# Fitting a nanobody to the core-binding domain of XerA

A helical protein surface poses a mixed chemical problem. Its backbone hydrogen bonds are largely satisfied within the helices, so a partner must deal mainly with side chains, covering the nonpolar ones without leaving nearby charges cut off from water. The target here is such a surface, on the core-binding domain of the tyrosine recombinase XerA from Pyrococcus horikoshii, and the binder is a nanobody (VHH).

Target sequence: IVNSDILEEFATYLELEGKSKNTIRMYTYYLSKFFEEGYSPTARDALKFLAKLRKSGYSIRSLNLVIQALKSYFKFEG

Starting nanobody: EVQLVESGGGVVQPGRSLRLSCAASGFTISEYVMHWVRQAPGKGLEWIGNIGPLGFLSYNPSLKSLVTISRDDSTNTLYLQMNSLRAEDTAIYYCARSDGYSYYGYNLKYLDSWGKGTLVTVSS

The two are predicted to dock like this:
Amino acid sequence: IVNSDILEEFATYLELEGKSKNTIRMYTYYLSKFFEEGYSPTARDALKFLAKLRKSGYSIRSLNLVIQALKSYFKFEG
Amino acid sequence: EVQLVESGGGVVQPGRSLRLSCAASGFTISEYVMHWVRQAPGKGLEWIGNIGPLGFLSYNPSLKSLVTISRDDSTNTLYLQMNSLRAEDTAIYYCARSDGYSYYGYNLKYLDSWGKGTLVTVSS
């Protein structure tokens, strides 16, 4: 019911991996938007989300950062 | 030292537009989720919206058609554009920074730094 519980677990996972506060903030923020848009944690839905961001004007560098966030989440779910 | 200073408030007539600014110092605004929140007289805090790292925007659905949030990274400044102002938009407007995981934008307990606010009064 509450996506925030899983995102807090993800944040804890990132802390244990030694990620910086800035990285954790960015990753959890973009994962929250991914879930708010209704996407499931699948490769197909990740591509849909990234395509949407690209259409809205995100640079390739920014998309690569969001890709890293999504990959990290897939590893966390694993 | 983290500091947020809002400006641009004042008395405006209904139907007019107003742009508020929030000058930030002590941190880089683009590394955080930055929020606008308002409080009408006698009411609780109402979240307006935020802008995240890399520029993703989120808005309170009831206000989405009336407001636009933007950020100028070169001046470390957050903006709130408000259009078609109504008397119920009279409020103190605050900018705030998330210290953590305020992922849905409406959980105000994660806002760790607040400005002192700027008053907007909409009256004829």
């Amino acid at each position: 019911i509450v996506n925030s519980d899983i995102l807090e677990e993800f944040a804890t996972y990132l802390e244990l991996e030694g990620k910086s506060k800035n990285t954790i903030r960015m990753y959890t923020y973009y994962l929250s938007k991914f879930f708010e848009e209704g996407y499931s944690p699948t490769a197909r839905d990740a591509l849909k989300f990234l395509a949407k961001l690209r259409k809205s004007g995100y640079s390739i560098r920014s998309l690569n950062l969001v890709i890293q966030a999504l990959k990290s989440y897939f590893k966390f779910e694993g | 030292e983290v500091q947020l200073v809002e400006s641009g408030g004042g008395v405006v007539q209904p139907g007019r537009s107003l742009r508020l600014s929030c000058a930030a110092s002590g941190f880089t605004i683009s590394e955080y989720v930055m929020h606008w929140v308002r409080q009408a007289p006698g009411k609780g805090l109402e979240w307006i919206g935020n802008i995240g790292p890399l520029g993703f925007l989120s808005y309170n659905p009831s206000l989405k058609s009336l407001v636009t949030i933007s950020r100028d990274d070169s001046t470390n400044t957050l903006y709130l554009q408000m259009n078609s102002l109504r008397a119920e938009d009279t409020a103190i407007y605050y900018c705030a920074r998330s210290d953590g995981y305020s992922y849905y934008g409406y959980n105000l307990k994660y806002l760790d730094s607040w400005g002192k606010g700027t008053l907007v009064t909409v009256s004829s």

All structures and effects here are computed rather than measured, with each outcome resting on how a structure prediction model scores the interface. Residues are numbered sequentially along each chain, not by an antibody scheme. Each step mutates the working design, the best sequence so far, and is compared with it. The starting nanobody has no reliably predicted position on the target.

## Step 1: G52L

Replacing the binder's Gly52, in CDR2, with leucine is predicted to destabilize the complex. Leucine adds bulk and restricts a backbone that glycine leaves flexible. Neither version is placed reliably, however, so no particular contact can be blamed. Gly52 stays.

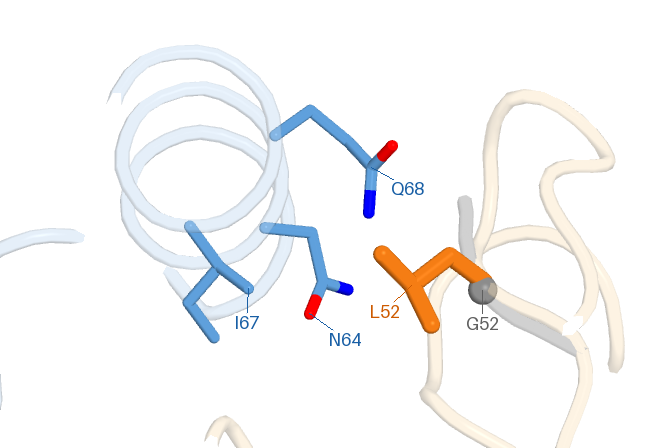
G52L near target Asn64, Ile67 and Gln68, with the old binder laid onto the new pose, the old side chain in gray, the new one in orange and target residues in blue. Here and below, any dashes link polar atoms that lie close in one sampled model; the text goes by what most predictions agree on, which may be fewer bonds.

## Step 2: E31D

Shortening Glu31 in the binder's CDR1 to aspartate gives a design that is inferior by the score. The negative charge remains but sits one methylene closer to the backbone. With both poses uncertain, contacts cannot explain the loss, and glutamate is retained.

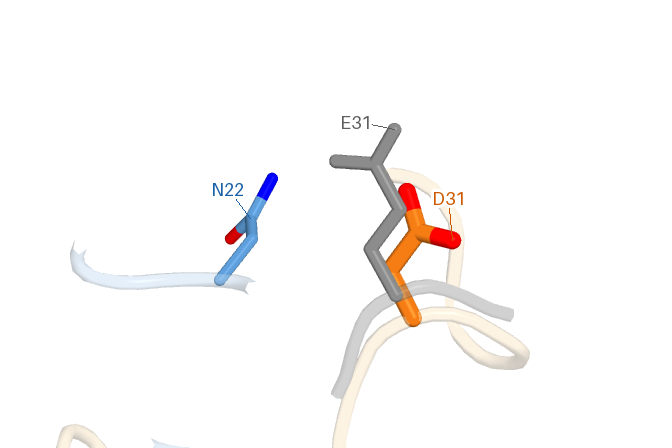
The E31D mutation, shown with target Asn22.

## Step 3: F56I

The binder's Phe56, in CDR2, becomes isoleucine, a change predicted to destabilize the complex. Both residues are hydrophobic, but a flat ring gives way to a smaller, branched chain. Size or shape may therefore matter, although there is no trustworthy pose in which to check this. The mutation is dropped.

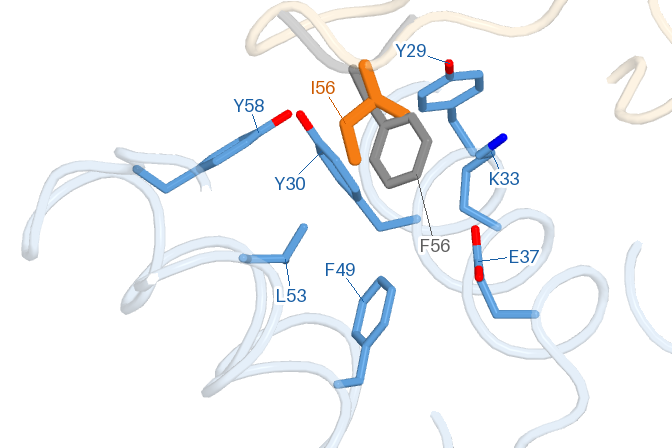
F56I with target Tyr29, Tyr30, Lys33, Glu37, Phe49, Leu53 and Tyr58.

## Step 4: N50V

With valine in place of Asn50 in CDR2, the nanobody is inferior by the score. An amide able to donate and accept hydrogen bonds is exchanged for a hydrocarbon. The docking remains unresolved, leaving the cause open, and Asn50 stays.

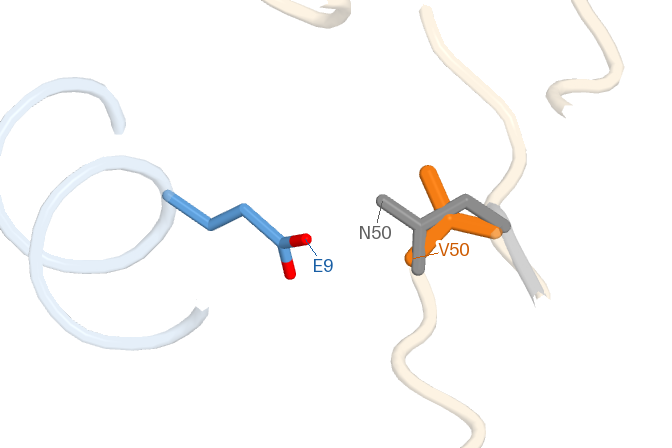
N50V and target Glu9, with the old binder superimposed on the new pose.

## Step 5: G100E

Glutamate at the binder's Gly100, in CDR3, is predicted to destabilize the complex. The mutation introduces a charge and reduces the loop's freedom at the same time. Without a dependable pose these effects cannot be separated. The working design keeps glycine.

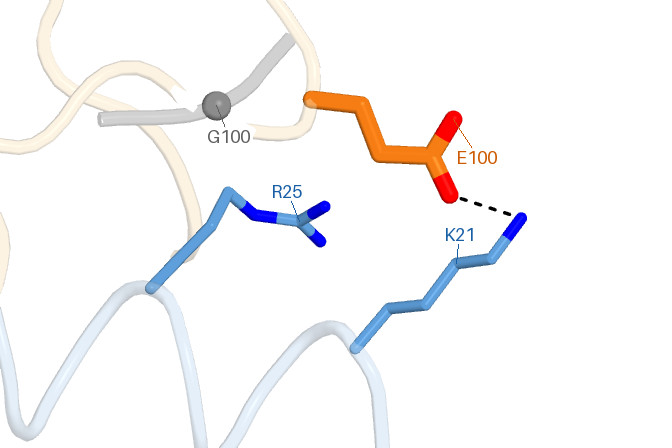
G100E alongside target Lys21 and Arg25.

## Step 6: E31S

Changing the binder's Glu31 to serine leaves the score about level. This variant does have an interpretable pose, in which residue 31 makes a backbone hydrogen bond with target Arg25. The acidic side chain appears dispensable, but a tie does not replace the working design, which is still the starting sequence.

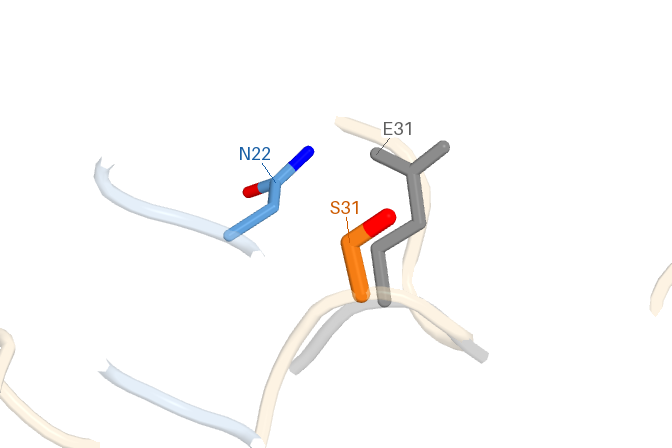
The E31S mutation beside target Asn22.

## Step 7: Y101D

Aspartate replaces Tyr101 in the binder's CDR3, and the result is inferior by the score. A broad aromatic surface is traded for a short, charged group that is costly to remove from water. Neither model locates the binder well enough to show whether that is the reason. Tyr101 is kept.

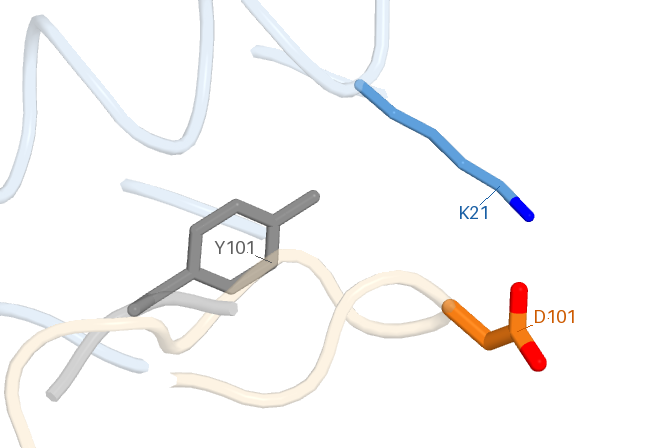
Y101D near target Lys21, with the old binder overlaid on the new pose.

## Step 8: F56W

Enlarging the binder's Phe56 to tryptophan is predicted to stabilize the complex. Where the phenylalanine design had no settled placement, Trp56 lies against target Tyr29, Tyr30, Lys33, Glu37, Phe49 and Leu53.

This patch combines aromatic rings and a leucine with charged residues whose hydrocarbon stems also offer nonpolar surface. The indole of tryptophan plausibly spans it better than a phenyl ring, an interpretation consistent with the poorer showing of isoleucine. F56W enters the working design.

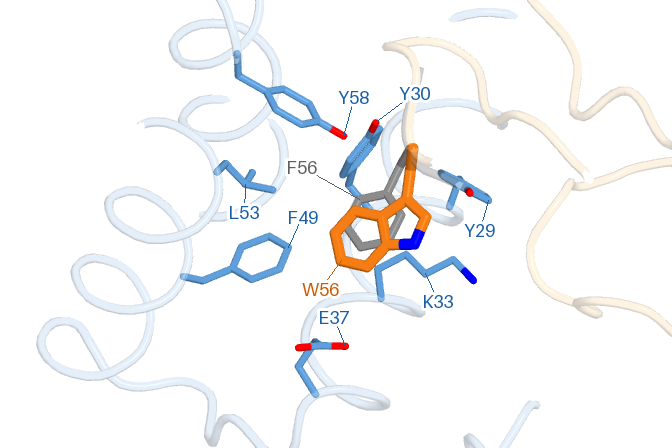
F56W among target Tyr29, Tyr30, Lys33, Glu37, Phe49, Leu53 and Tyr58.

## Step 9: W56K

Lysine in place of the binder's Trp56 is far inferior by the score. The indole had reached from target Tyr29 and Tyr30 across to Phe49 and Leu53, and without it the model no longer finds a convincing arrangement. Lysine could in principle pair with target Glu37, but its thin chain probably covers the patch poorly, and its charge may be repelled by target Lys33. Trp56 stays.

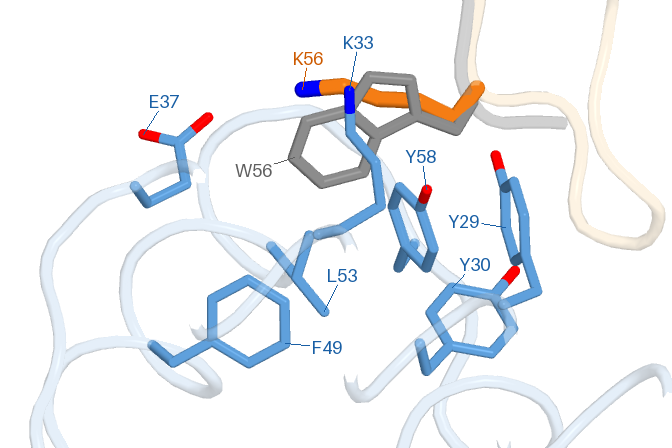
W56K shown against target Tyr29, Tyr30, Lys33, Glu37, Phe49, Leu53 and Tyr58.

## Step 10: Y103V

Substituting valine for Tyr103 in the binder's CDR3 makes essentially no difference to the score. Tyrosine rests on target Ser4, Leu7 and Thr28, whereas valine meets target Ser32.

New contacts appear elsewhere: binder Trp56 forms a backbone hydrogen bond with target Tyr29, binder Tyr101 reaches target Thr28, and binder Ser102 hydrogen-bonds to target Ser32. These may offset the lost ring, so an unchanged score need not mean an unchanged interface. The working design retains Tyr103.

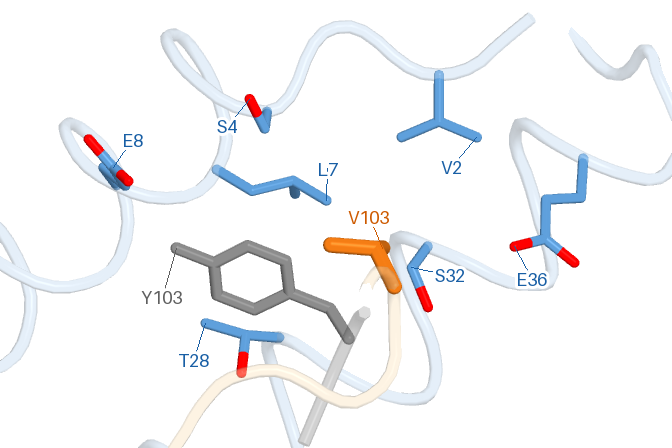
Y103V with target Val2, Ser4, Leu7, Glu8, Thr28, Ser32 and Glu36.

## Step 11: L54Q

Turning Leu54 of the binder's CDR2 into glutamine is predicted to destabilize the complex severely. Leucine nestles against target Tyr30, Tyr58, Ser62 and Leu65, while the glutamine variant cannot be placed with confidence.

The two side chains are of broadly similar size, which points to polarity as the likely problem. An amide in this largely hydrophobic setting would give up water and might find too few hydrogen bonds in return. Leu54 is kept.

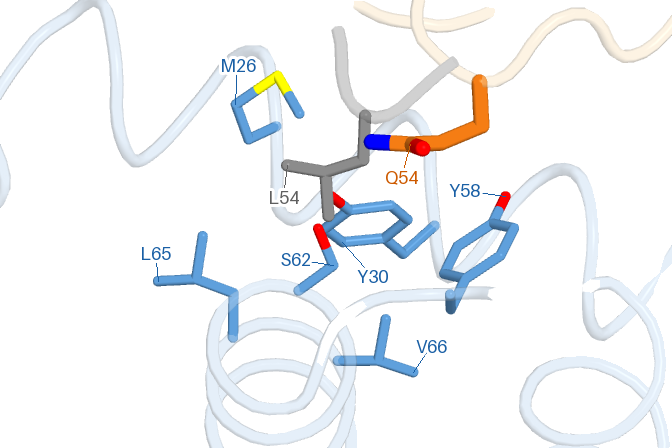
L54Q among target Met26, Tyr30, Tyr58, Ser62, Leu65 and Val66.

## Step 12: V33I

The binder's Val33, in CDR1, becomes isoleucine, and the design is far inferior by the score. Valine sits against target Tyr29; with isoleucine the whole pose becomes uncertain. Both residues are hydrophobic and beta-branched, and they differ by a single methylene, so the result suggests very little spare room. Valine stays.

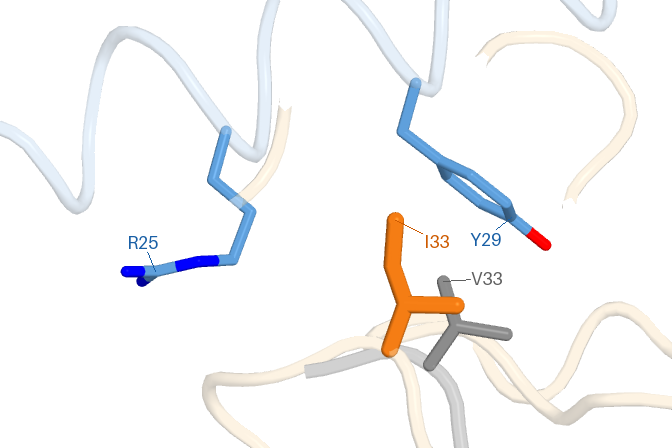
V33I next to target Arg25 and Tyr29.

## Step 13: V33W

Tryptophan at the same binder position is predicted to destabilize the complex greatly. Valine's contact with target Tyr29 again gives way to an unreliable pose. An indole might be expected to stack on a tyrosine, but the two larger residues tried here both fare badly, which supports a steric limit. The mutation is discarded.

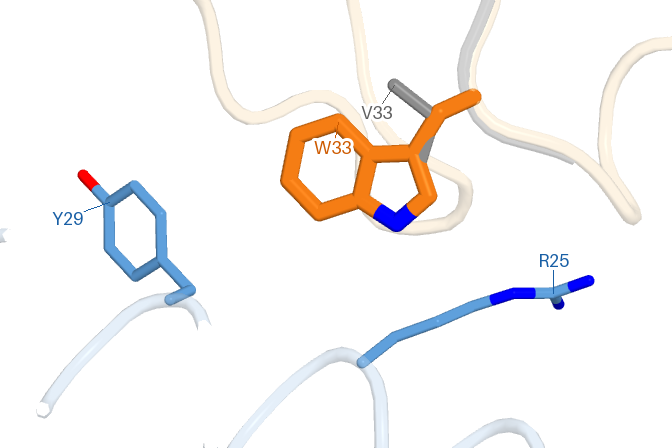
V33W with target Arg25 and Tyr29, the old binder being laid onto the new pose.

## Step 14: S102G

Reducing Ser102 in the binder's CDR3 to glycine gives a design that is superior by the score. Serine leans on target Tyr29, while glycine only grazes target Arg25, Thr28, Tyr29 and Ser32.

Such light contacts do not explain the gain by themselves. Removing the side chain may relieve crowding against the helix, or glycine may permit a backbone conformation that suits the flanking binder residues Tyr101 and Tyr103. S102G joins F56W in the working design.

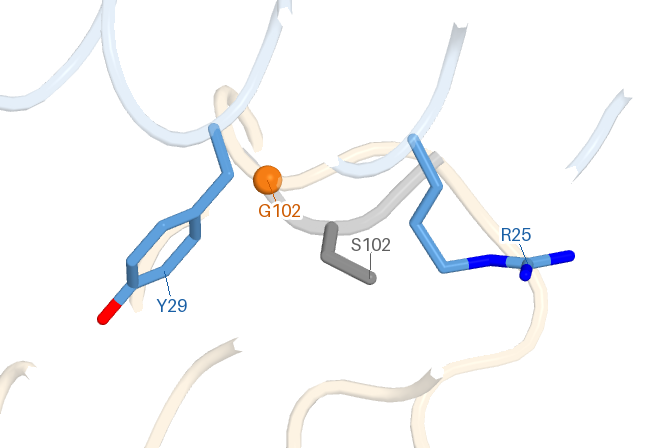
S102G beside target Arg25 and Tyr29.

## Step 15: W56F

Returning the binder's Trp56 to phenylalanine, now with Gly102 present, is predicted to destabilize the complex sharply. Phenylalanine still touches target Tyr29, Tyr30, Lys33 and Leu53 and preserves a backbone hydrogen bond with Tyr58. It adds packing against Tyr58 and a backbone hydrogen bond with Tyr29, but no longer reaches Glu37 or Phe49.

Elsewhere, binder Gly52, Leu54 and Tyr101 gain backbone hydrogen bonds with target Tyr29, Tyr30 and Thr28, respectively. Meanwhile Leu54 loses its packing with target Met26, and Tyr101 with target Ile24 and Arg25. The extra hydrogen bonds apparently cannot make up for the shorter ring and the lost packing. Trp56 remains.

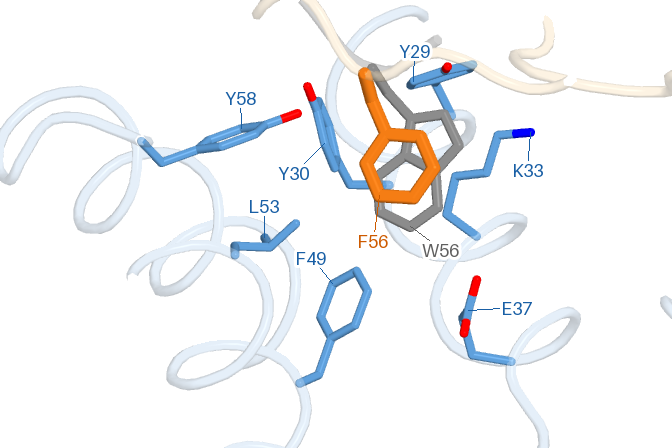
W56F with target Tyr29, Tyr30, Lys33, Glu37, Phe49, Leu53 and Tyr58.

## Step 16: E31T

Threonine in place of the binder's Glu31 is predicted to stabilize the complex. Glutamate both touches and hydrogen-bonds to target Asn22, and makes a backbone hydrogen bond with target Arg25. Threonine keeps the packing and the backbone bond but gives up the hydrogen bond to Asn22. The backbone bond between binder Trp56 and target Tyr58 also disappears.

The contacts thus offer no clear reason for the gain. A compact, neutral, beta-branched residue may hold the same place at less cost in flexibility and desolvation. That would fit aspartate faring worse and serine merely tying, although both were tested in the starting background. E31T is carried forward.

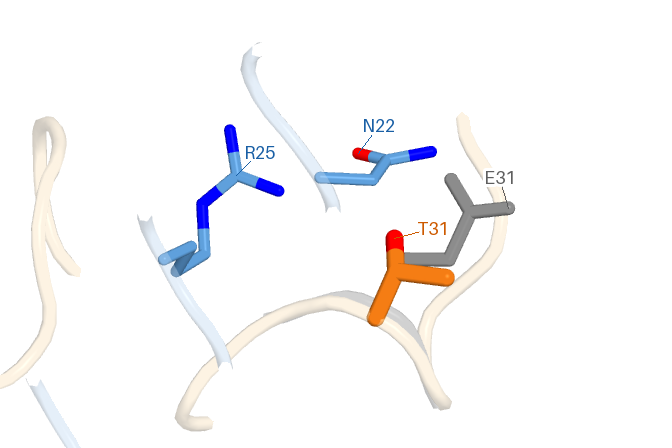
E31T alongside target Asn22 and Arg25.

## The resulting design: E31T/F56W/S102G

The best design overall carries E31T/F56W/S102G and is far superior to the starting nanobody by the score. Its interface is predicted with moderate confidence, and whether it really binds is unknown.

Final sequence: EVQLVESGGGVVQPGRSLRLSCAASGFTISTYVMHWVRQAPGKGLEWIGNIGPLGWLSYNPSLKSLVTISRDDSTNTLYLQMNSLRAEDTAIYYCARSDGYGYYGYNLKYLDSWGKGTLVTVSS

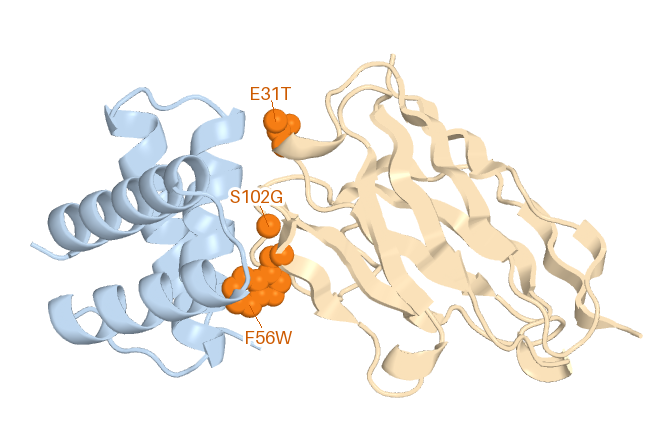
The whole final complex, with the target in pale blue, the binder in pale orange and the side chains that differ from the start as orange spheres.

## What this target wants from a binder

The predictions favor a hydrophobic CDR2. Binder position 56 calls for tryptophan, which spans the target's Tyr29, Tyr30, Phe49 and Leu53; phenylalanine, isoleucine and lysine all do less well. Position 54 favors nonpolar leucine over glutamine, against target Met26, Tyr30, Ser62 and Leu65. In the final model, binder Pro53 also contacts target Met26, Tyr29 and Tyr30, and binder Ser58 hydrogen-bonds to target Lys33, though neither was varied.

Along the target helix bearing Asn22, Arg25 and Tyr29, the predictions favor compact binder residues: threonine at 31, valine at 33 and glycine at 102. Binder Tyr101 covers target Ala11, Ile24 and Arg25 and hydrogen-bonds to Glu15, a role suited to a ring with a polar tip. Binder position 103 is more tolerant, accepting tyrosine or valine about equally.

The clearest things to avoid are a smaller or charged residue at 56, a polar one at 54 and added bulk at 33. With less structural support, the predictions also disfavor aspartate at 31 or 101, glutamate at 100, valine at 50 and leucine at 52. Overall, they reward side chains that fit the local surface more consistently than they reward additional hydrogen bonds.